Substitutions in a minibinder against UPF0303 protein PATL70BA_2547

The target is UPF0303 protein PATL70BA_2547, or possibly one domain of it. Its binding site combines helical surfaces with nearby loops and part of a strand. All structures and binding effects described here are computed estimates, which only experiments could confirm.

Target sequence: MTMKEKMTNLLNQEVVLQFDTFSNKMALEIGLLLVEEAEKENKPVTIDITRHNHQLFHVAMEGTSADNDTWVRRKSNVVNRFSHSSMYMSLKLEVKGGTMEEAYFLNSADFAAHGGSFPIRIKDTGVIGTITVSGLPSEQDHQMVVHVLSQYLKVGFDPITKVDI

Starting minibinder, 93 residues: HETPAEAQRRLRRAIREMERAVRAGDMRRFTNLLNQLLASFDDEDAVIAGVMGIAERVGRSDPEAARQVRSILAVIMGKTEAEVERIARRERQ

Predicted structure:
Amino acid sequence: MTMKEKMTNLLNQEVVLQFDTFSNKMALEIGLLLVEEAEKENKPVTIDITRHNHQLFHVAMEGTSADNDTWVRRKSNVVNRFSHSSMYMSLKLEVKGGTMEEAYFLNSADFAAHGGSFPIRIKDTGVIGTITVSGLPSEQDHQMVVHVLSQYLKVGFDPITKVDI
Amino acid sequence: HETPAEAQRRLRRAIREMERAVRAGDMRRFTNLLNQLLASFDDEDAVIAGVMGIAERVGRSDPEAARQVRSILAVIMGKTEAEVERIARRERQ
Repeated sequence: MTMKEKMTNLLNQEVVLQFDTFSNKMALEIGLLLVEEAEKENKPVTIDITRHNHQLFHVAMEGTSADNDTWVRRKSNVVNRFSHSSMYMSLKLEVKGGTMEEAYFLNSADFAAHGGSFPIRIKDTGVIGTITVSGLPSEQDHQMVVHVLSQYLKVGFDPITKVDI
Repeated sequence: HETPAEAQRRLRRAIREMERAVRAGDMRRFTNLLNQLLASFDDEDAVIAGVMGIAERVGRSDPEAARQVRSILAVIMGKTEAEVERIARRERQ
């Protein structure tokens, strides 16, 4: 799969995985599904769901650390800044070349273009928050979020359910 | 390498194909065509204006399809619908 095909698939995920509404209860439900998925795979992660700087769900599973909190912040900052998943922005930066500082004049201490943060996008309104996982390799963090959202929203999409890099 | 005239013809052809998909109710095909065009077309504002033209024309008979076109375009561009509308208006001038 070419870089352009991967980037197109990631954008298609953002089109398909939109919400009609997003409530605090939905954040709890999605957060618990992410915990369940991580436990099933024996993959300890930190999970964060935040809307407009209102943290709705946060868990640090056994085996994670404060570094995971820093990654959550840095990855979600990318989503809030660019209105795209941090996985999409990772590939876009790779194509553009350079560091976050060089390409976008953003401090890499605050912005990390690595997979695992996904926009909470409301149909007709736009991005209102982020769902972020930290603790796995970039693609696996991203795929965990997309997999759970596909289940929760009862959508399927091939071949973009899994992103190969 | 592609001349400006060739680019405009390619854009017009892509817009026609996308409009056909929208009128057929095939929003997945519309989305794929839009992504393919943006991957290979330099003038993003021209693409935004063209796709907003689809929404305007289709919206005369199918307001829900027009709403979907605007929403999908905004998502793909990483913009709000208001931003997309402003860009399309500027390109018309």

On the target, the site includes a helical stretch bearing Lys4, Met7, Thr8, Leu11, Asn12, Glu14 and Val15, along with Tyr88 and Lys92, also helical, Arg121 on a strand, and His84 and Asp124 in loops. In the starting design, the binder's second helix meets target Thr8, while its fourth lies against target Glu14, Val15, Arg121 and Asp124. Each step makes one substitution in the best design so far and is compared with that design.

Step 1. Threonine 31 to glycine, in the binder's second helix: is the prediction a gain, a loss, or a wash?

Result: A loss in predicted binding, so Thr31 stays. Threonine only brushes target Asn12, yet with glycine the binder cannot be placed reliably on the target. So light a contact hardly explains the loss. Glycine's flexibility may destabilize a helix that has to present other side chains to the site.

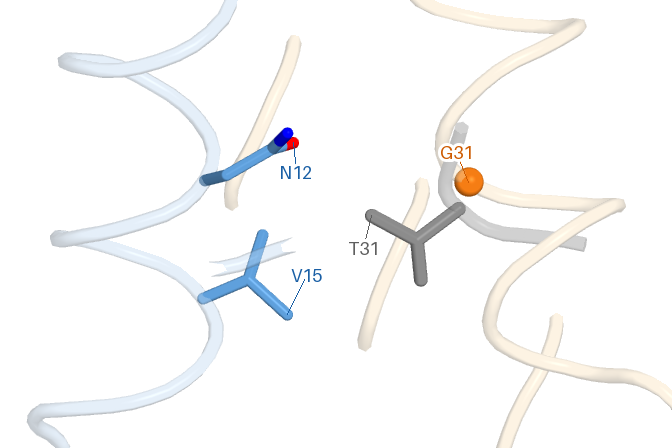
Threonine 31 to glycine near target Asn12 and Val15, with the old side chain in gray, the new residue in orange and target residues in blue. Each close-up shows one of several predicted models, with close polar atoms joined by dashes; the text goes by what most predictions agree on, which may be fewer bonds.

Step 2. Which direction does predicted affinity move with leucine 38 to valine, in the binder's second helix?

Result: Upward, and Val38 is carried forward. Leucine has no consistent contact with the target, whereas valine grazes target Leu11 and Tyr88. Elsewhere, binder Asn32 now rests against target Ile160, binder Asn35 hydrogen-bonds to target Asn12, and binder Ser40 meets target Lys4, although binder Ile72 loses contact with target Val15. The gains run along the second helix, suggesting that the shorter side chain lets the whole helix sit better.

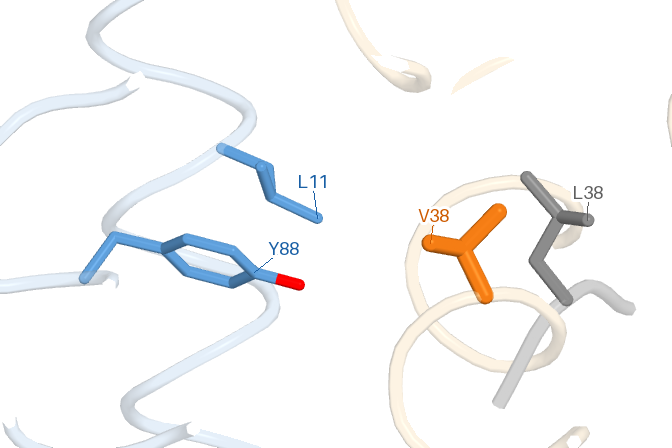
Leucine 38 to valine, shown with target Leu11 and Tyr88.

Step 3. Judge isoleucine 76 to methionine, in the binder's fourth helix: does predicted binding drop?

Result: Yes, it drops sharply, and Ile76 is retained. Isoleucine presses against target Val15 while its backbone hydrogen-bonds to target His84. The methionine variant has no dependable bound arrangement. Both side chains are hydrophobic, so shape probably matters here, with compact, branched isoleucine fitting where a longer, more flexible chain does not.

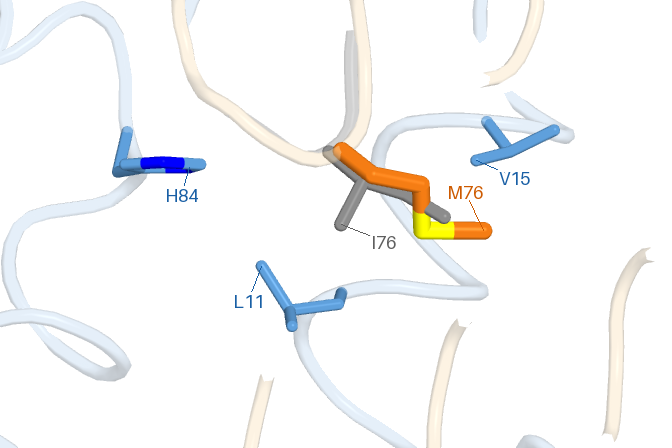
Isoleucine 76 to methionine, shown with target Leu11, Val15 and His84.

Step 4. For predicted binding, is glycine 78 to tyrosine, in the loop after the binder's fourth helix, an upgrade or a downgrade?

Result: A large downgrade, so Gly78 stays. Glycine skims target Phe82, Ser83 and His84, and with tyrosine the binder's placement becomes uncertain. There may be no room for a ring where the chains approach, or the loop may need a backbone conformation that glycine adopts more easily than other residues.

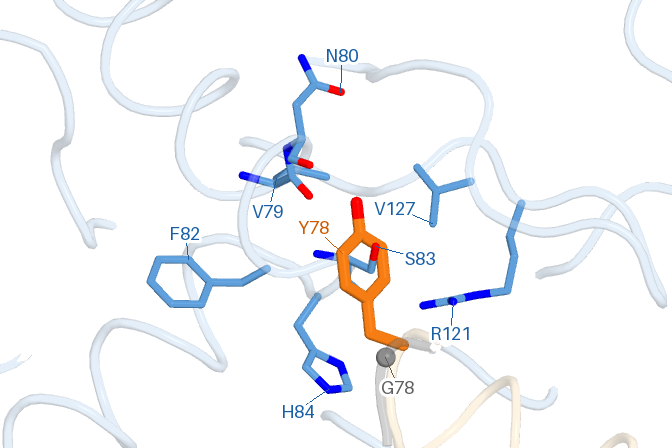
Glycine 78 to tyrosine, with the variant laid onto the earlier design's pose near target Phe82, Ser83, His84 and Arg121.

Step 5. Should I expect alanine 39 to valine, in the binder's second helix, to leave binding intact, or change it?

Result: Change it, and the prediction is much for the better. Val39 joins Val38 in the best design so far. Alanine contacts target Met7, while valine reaches both Met7 and Lys4. Its extra methyl groups plausibly fill space against the methionine and the hydrocarbon part of the lysine. The gain comes even though binder Asn35 loses its hydrogen bond to target Asn12.

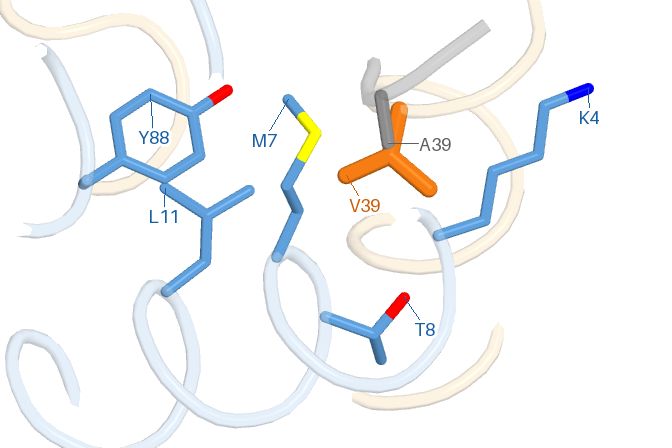
Alanine 39 to valine, shown with target Lys4, Met7, Thr8, Leu11 and Tyr88.

Step 6. A quick check on glycine 78 to valine, in the binder's loop: gain, loss, or wash?

Result: A heavy loss in predicted binding, and glycine is kept. In the best design so far, the backbone of Gly78 hydrogen-bonds to target His84. With valine, no convincing complex emerges. Valine is much smaller than tyrosine, so even moderate bulk seems to crowd or distort this loop.

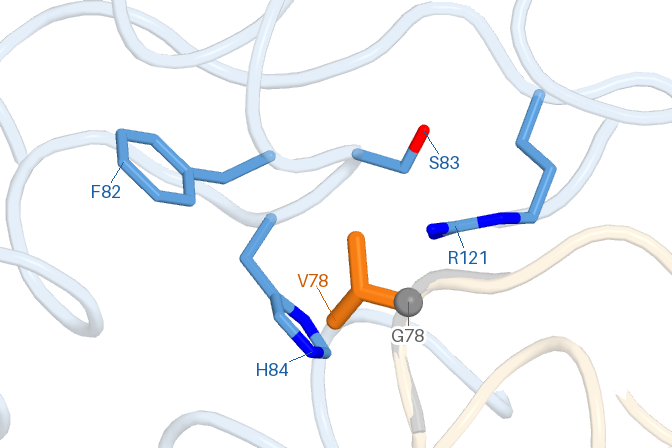
Glycine 78 to valine, with the variant laid onto the earlier design's pose near target Phe82, Ser83, His84 and Arg121.

Step 7. Which way does computed affinity move with valine 75 to arginine, in the binder's fourth helix?

Result: Steeply downward, so Val75 remains. Valine nestles among target Glu14, Val15 and Arg121, whereas the arginine variant cannot be positioned with confidence. Arginine could in principle pair with Glu14, but it is probably too long for this space and would bring positive charge close to Arg121.

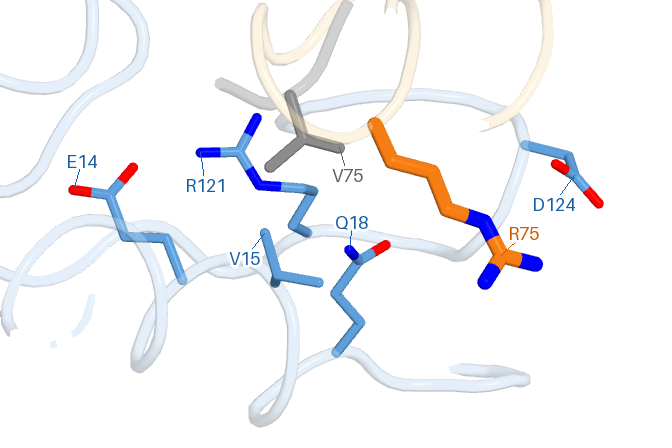
Valine 75 to arginine, shown with target Glu14, Val15, Gln18, Arg121 and Asp124.

Step 8. Judge valine 39 to glutamine, in the binder's second helix: does modelled binding drop?

Result: Yes, by a wide margin, and Val39 is kept. Glutamine trades valine's packing against target Lys4 and Met7 for a hydrogen bond to target Thr8. Binder Asn35 regains its hydrogen bond to target Asn12 and binder Ile76 reaches target Leu11, but the salt bridge from binder Glu44 to target Lys92 disappears. Taken together, alanine, valine and glutamine suggest that a snug nonpolar fit at position 39 is worth more than added hydrogen bonds.

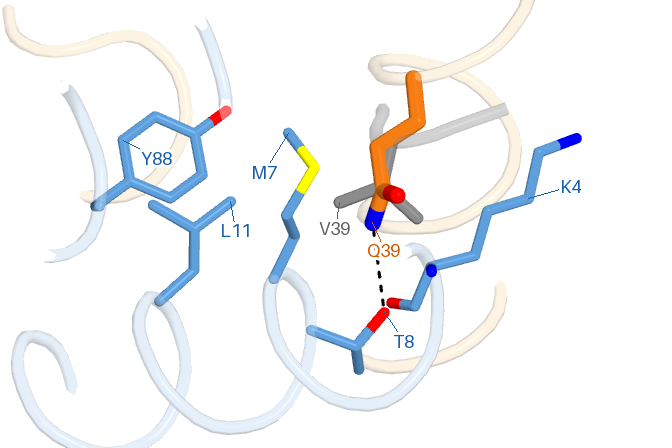
Valine 39 to glutamine, shown with target Lys4, Met7, Thr8, Leu11 and Tyr88.

Step 9. Should I expect isoleucine 76 to lysine, in the binder's fourth helix, to leave binding intact, or change it?

Result: Change it, with predicted binding far worse, so Ile76 stays. Lysine preserves the contact with target Val15 and the backbone hydrogen bond to target His84, and it adds a hydrogen bond to target Asn12. Binder Val38 settles against target Leu11, but binder Thr31 and Asn35 lose their packing with target Val15 and Leu11, respectively. As with methionine, a long, flexible chain seems a poor replacement for isoleucine, and partly burying a charge may add to the cost.

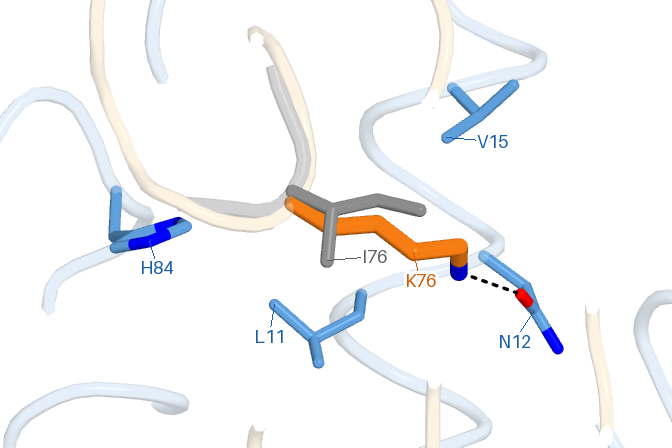
Isoleucine 76 to lysine, shown with target Leu11, Asn12, Val15 and His84.

Step 10. For predicted binding, is asparagine 35 to alanine, in the binder's second helix, an upgrade or a downgrade?

Result: An upgrade, and Ala35 is carried forward with Val38 and Val39. Alanine lies against target Thr8 and Leu11, just as asparagine does. In addition, binder Asn32 gains a hydrogen bond to target Asn12, and binder Ile76 gains contact with target Leu11. A small, helix-favoring residue probably suits the nonpolar leucine better than an amide does, and it may let neighboring residues draw closer.

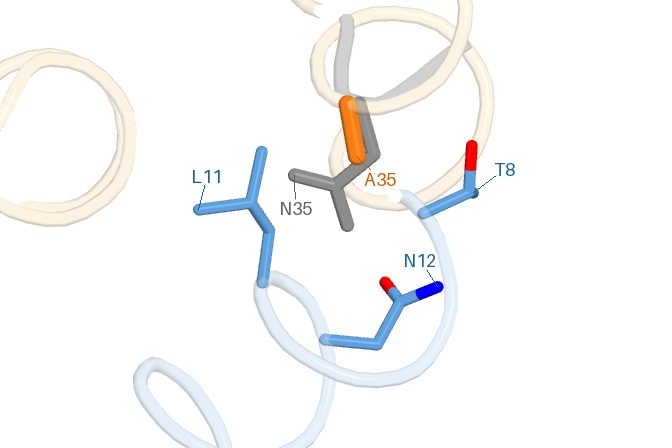
Asparagine 35 to alanine, shown with target Thr8, Leu11 and Asn12.

Step 11. Glycine 78 to valine in the loop, this time in the binder carrying Ala35: gain, loss, or wash?

Result: A large loss in predicted binding, and Gly78 stays. Here the variant does adopt a bound position, with valine against target Ser83 and His84, but glycine's backbone hydrogen bond to His84 is gone. Binder Ser40, Glu44 and Ile76 also lose their respective contacts with target Lys4, Lys92 and Leu11. Such scattered losses suggest that bulk in this loop shifts the binder as a whole.

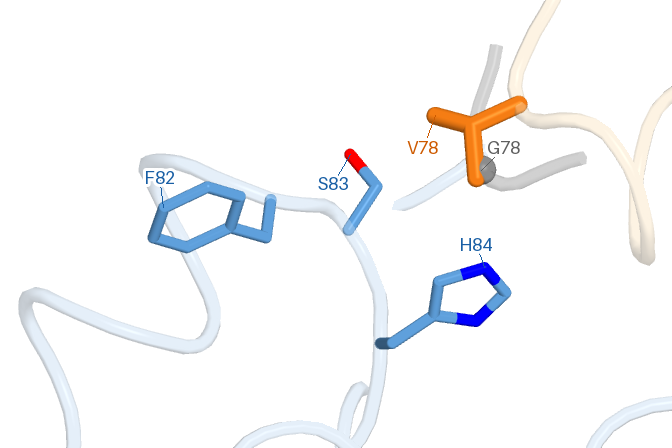
Glycine 78 to valine, shown with target Phe82, Ser83 and His84.

Step 12. Which direction does predicted affinity move with arginine 67 to glutamate, in the binder's fourth helix?

Result: Nowhere much; it stays about level, and Arg67 is retained. Arginine forms a salt bridge with target Asp124, while glutamate finds no lasting partner on the target. Since even reversing the charge is tolerated, the bridge appears to contribute little, perhaps because water competes for both charged groups.

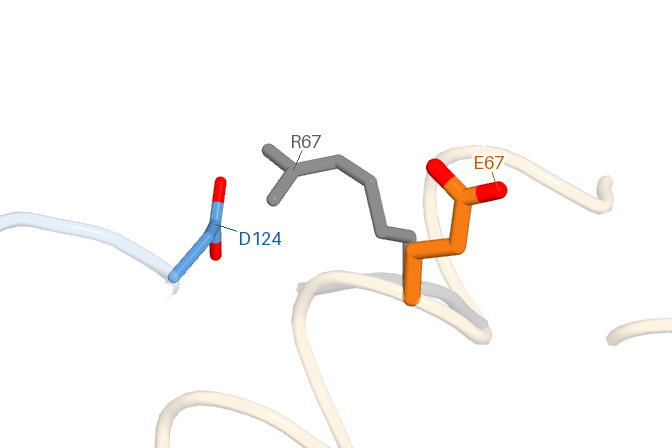
Arginine 67 to glutamate, shown with target Asp124.

Step 13. Judge methionine 77 to tyrosine, at the end of the binder's fourth helix: does predicted binding drop?

Result: No, it holds roughly steady, and the best design so far keeps Met77. Either side chain makes only glancing contact with target His84. The salt bridge between binder Glu44 and target Lys92 is lost without evident cost. Unlike its immediate neighbors, position 77 seems to lie at the margin of the interface, with room for a ring.

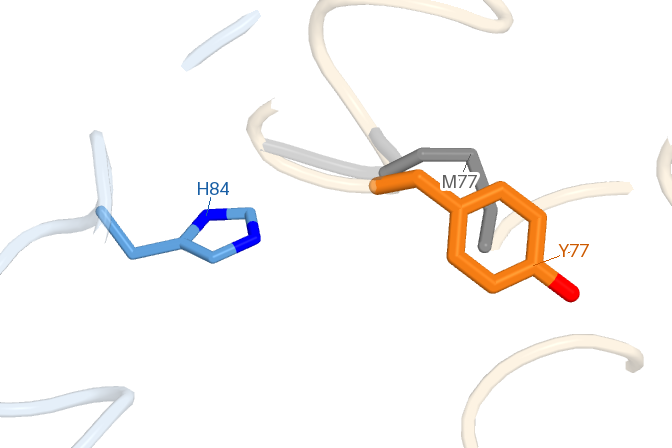
Methionine 77 to tyrosine, shown with target His84.

Step 14. For modelled binding, is glutamate 81 to histidine, in the binder's fifth helix, an upgrade or a downgrade?

Result: Neither; it is a sideways move, and Glu81 stays. Glutamate puts negative charge near target Asp124, which is also negative, whereas histidine rests against that residue. Removing a like-charge pair might be expected to help, so the flat outcome suggests that the repulsion is weak or screened by solvent.

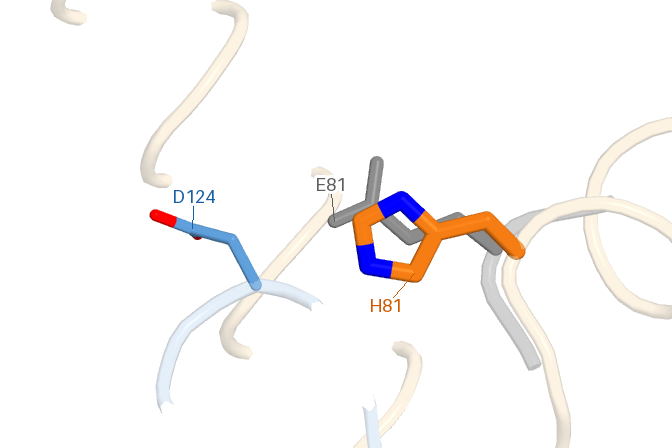
Glutamate 81 to histidine, shown with target Asp124.

Step 15. Should I expect leucine 33 to glutamate, in the binder's second helix, to leave binding intact, or change it?

Result: Leave it essentially intact, by prediction, and Leu33 is kept. Neither residue makes a consistent contact with the target. That probably explains why a switch from nonpolar to charged has so little effect, even on a helix that forms part of the interface.

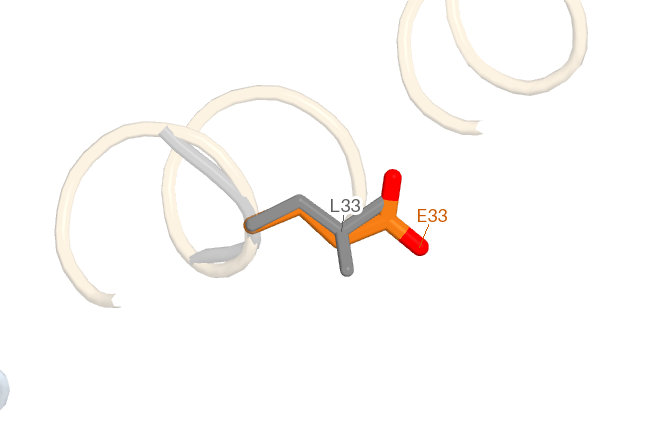
Leucine 33 to glutamate, with no target residue close enough to be drawn.

Step 16. A quick check on methionine 77 to histidine, in the binder's fourth helix: gain, loss, or wash?

Result: A wash for predicted binding, so Met77 remains. Histidine, like methionine, only grazes target His84, and binder Glu44 again loses its salt bridge to target Lys92. The agreement with the tyrosine variant suggests that neither this side chain nor that bridge is decisive.

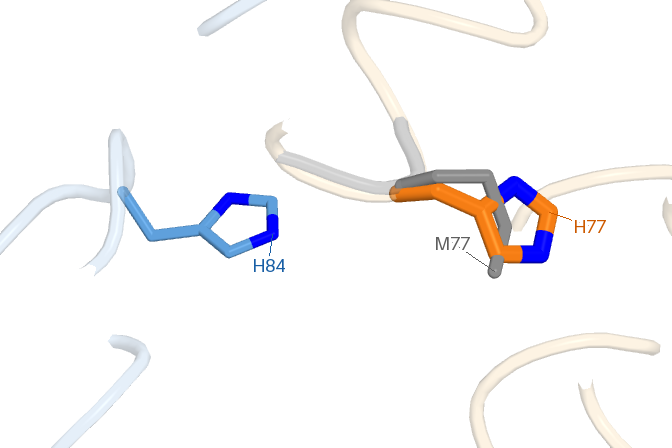
Methionine 77 to histidine, shown with target His84.

The best design overall combines asparagine 35 to alanine, leucine 38 to valine and alanine 39 to valine. It is predicted to bind far better than the starting design, and its interface is modelled with confidence.

Final sequence: HETPAEAQRRLRRAIREMERAVRAGDMRRFTNLLAQLVVSFDDEDAVIAGVMGIAERVGRSDPEAARQVRSILAVIMGKTEAEVERIARRERQ

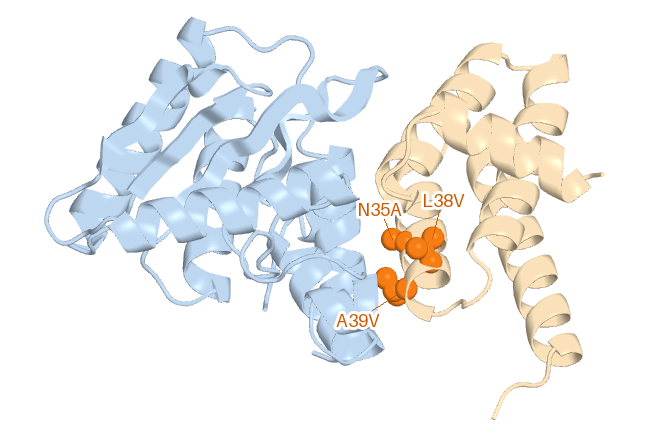
The whole final complex, with the target in pale blue, the binder in pale orange and the side chains that differ from the start as orange spheres.

Against this target, the predictions favor compact nonpolar side chains along the helical surface from target Lys4 to Val15. On the binder's second helix, that means alanine at 35 against target Thr8 and Leu11, valine rather than leucine at 38, and especially valine at 39 against target Lys4 and Met7. Binder Thr31 and Asn32 accompany them, contacting target Val15 and Asn12, respectively. On the fourth helix, the predictions favor branched Val75 among target Glu14, Val15 and Arg121, and Ile76 against target Leu11 and Val15. Glycine is preferred at 78, where its backbone joins that of Ile76 in hydrogen-bonding to target His84.

The predictions disfavor glycine at binder position 31, glutamine at 39, long or charged side chains at 75 and 76, and bulk at 78, even when a substitution adds a contact of its own. Binder positions 33, 67, 77 and 81 tolerate the substitutions tried, which suggests that close fit at the center of the site matters more than charge pairing around target Asp124.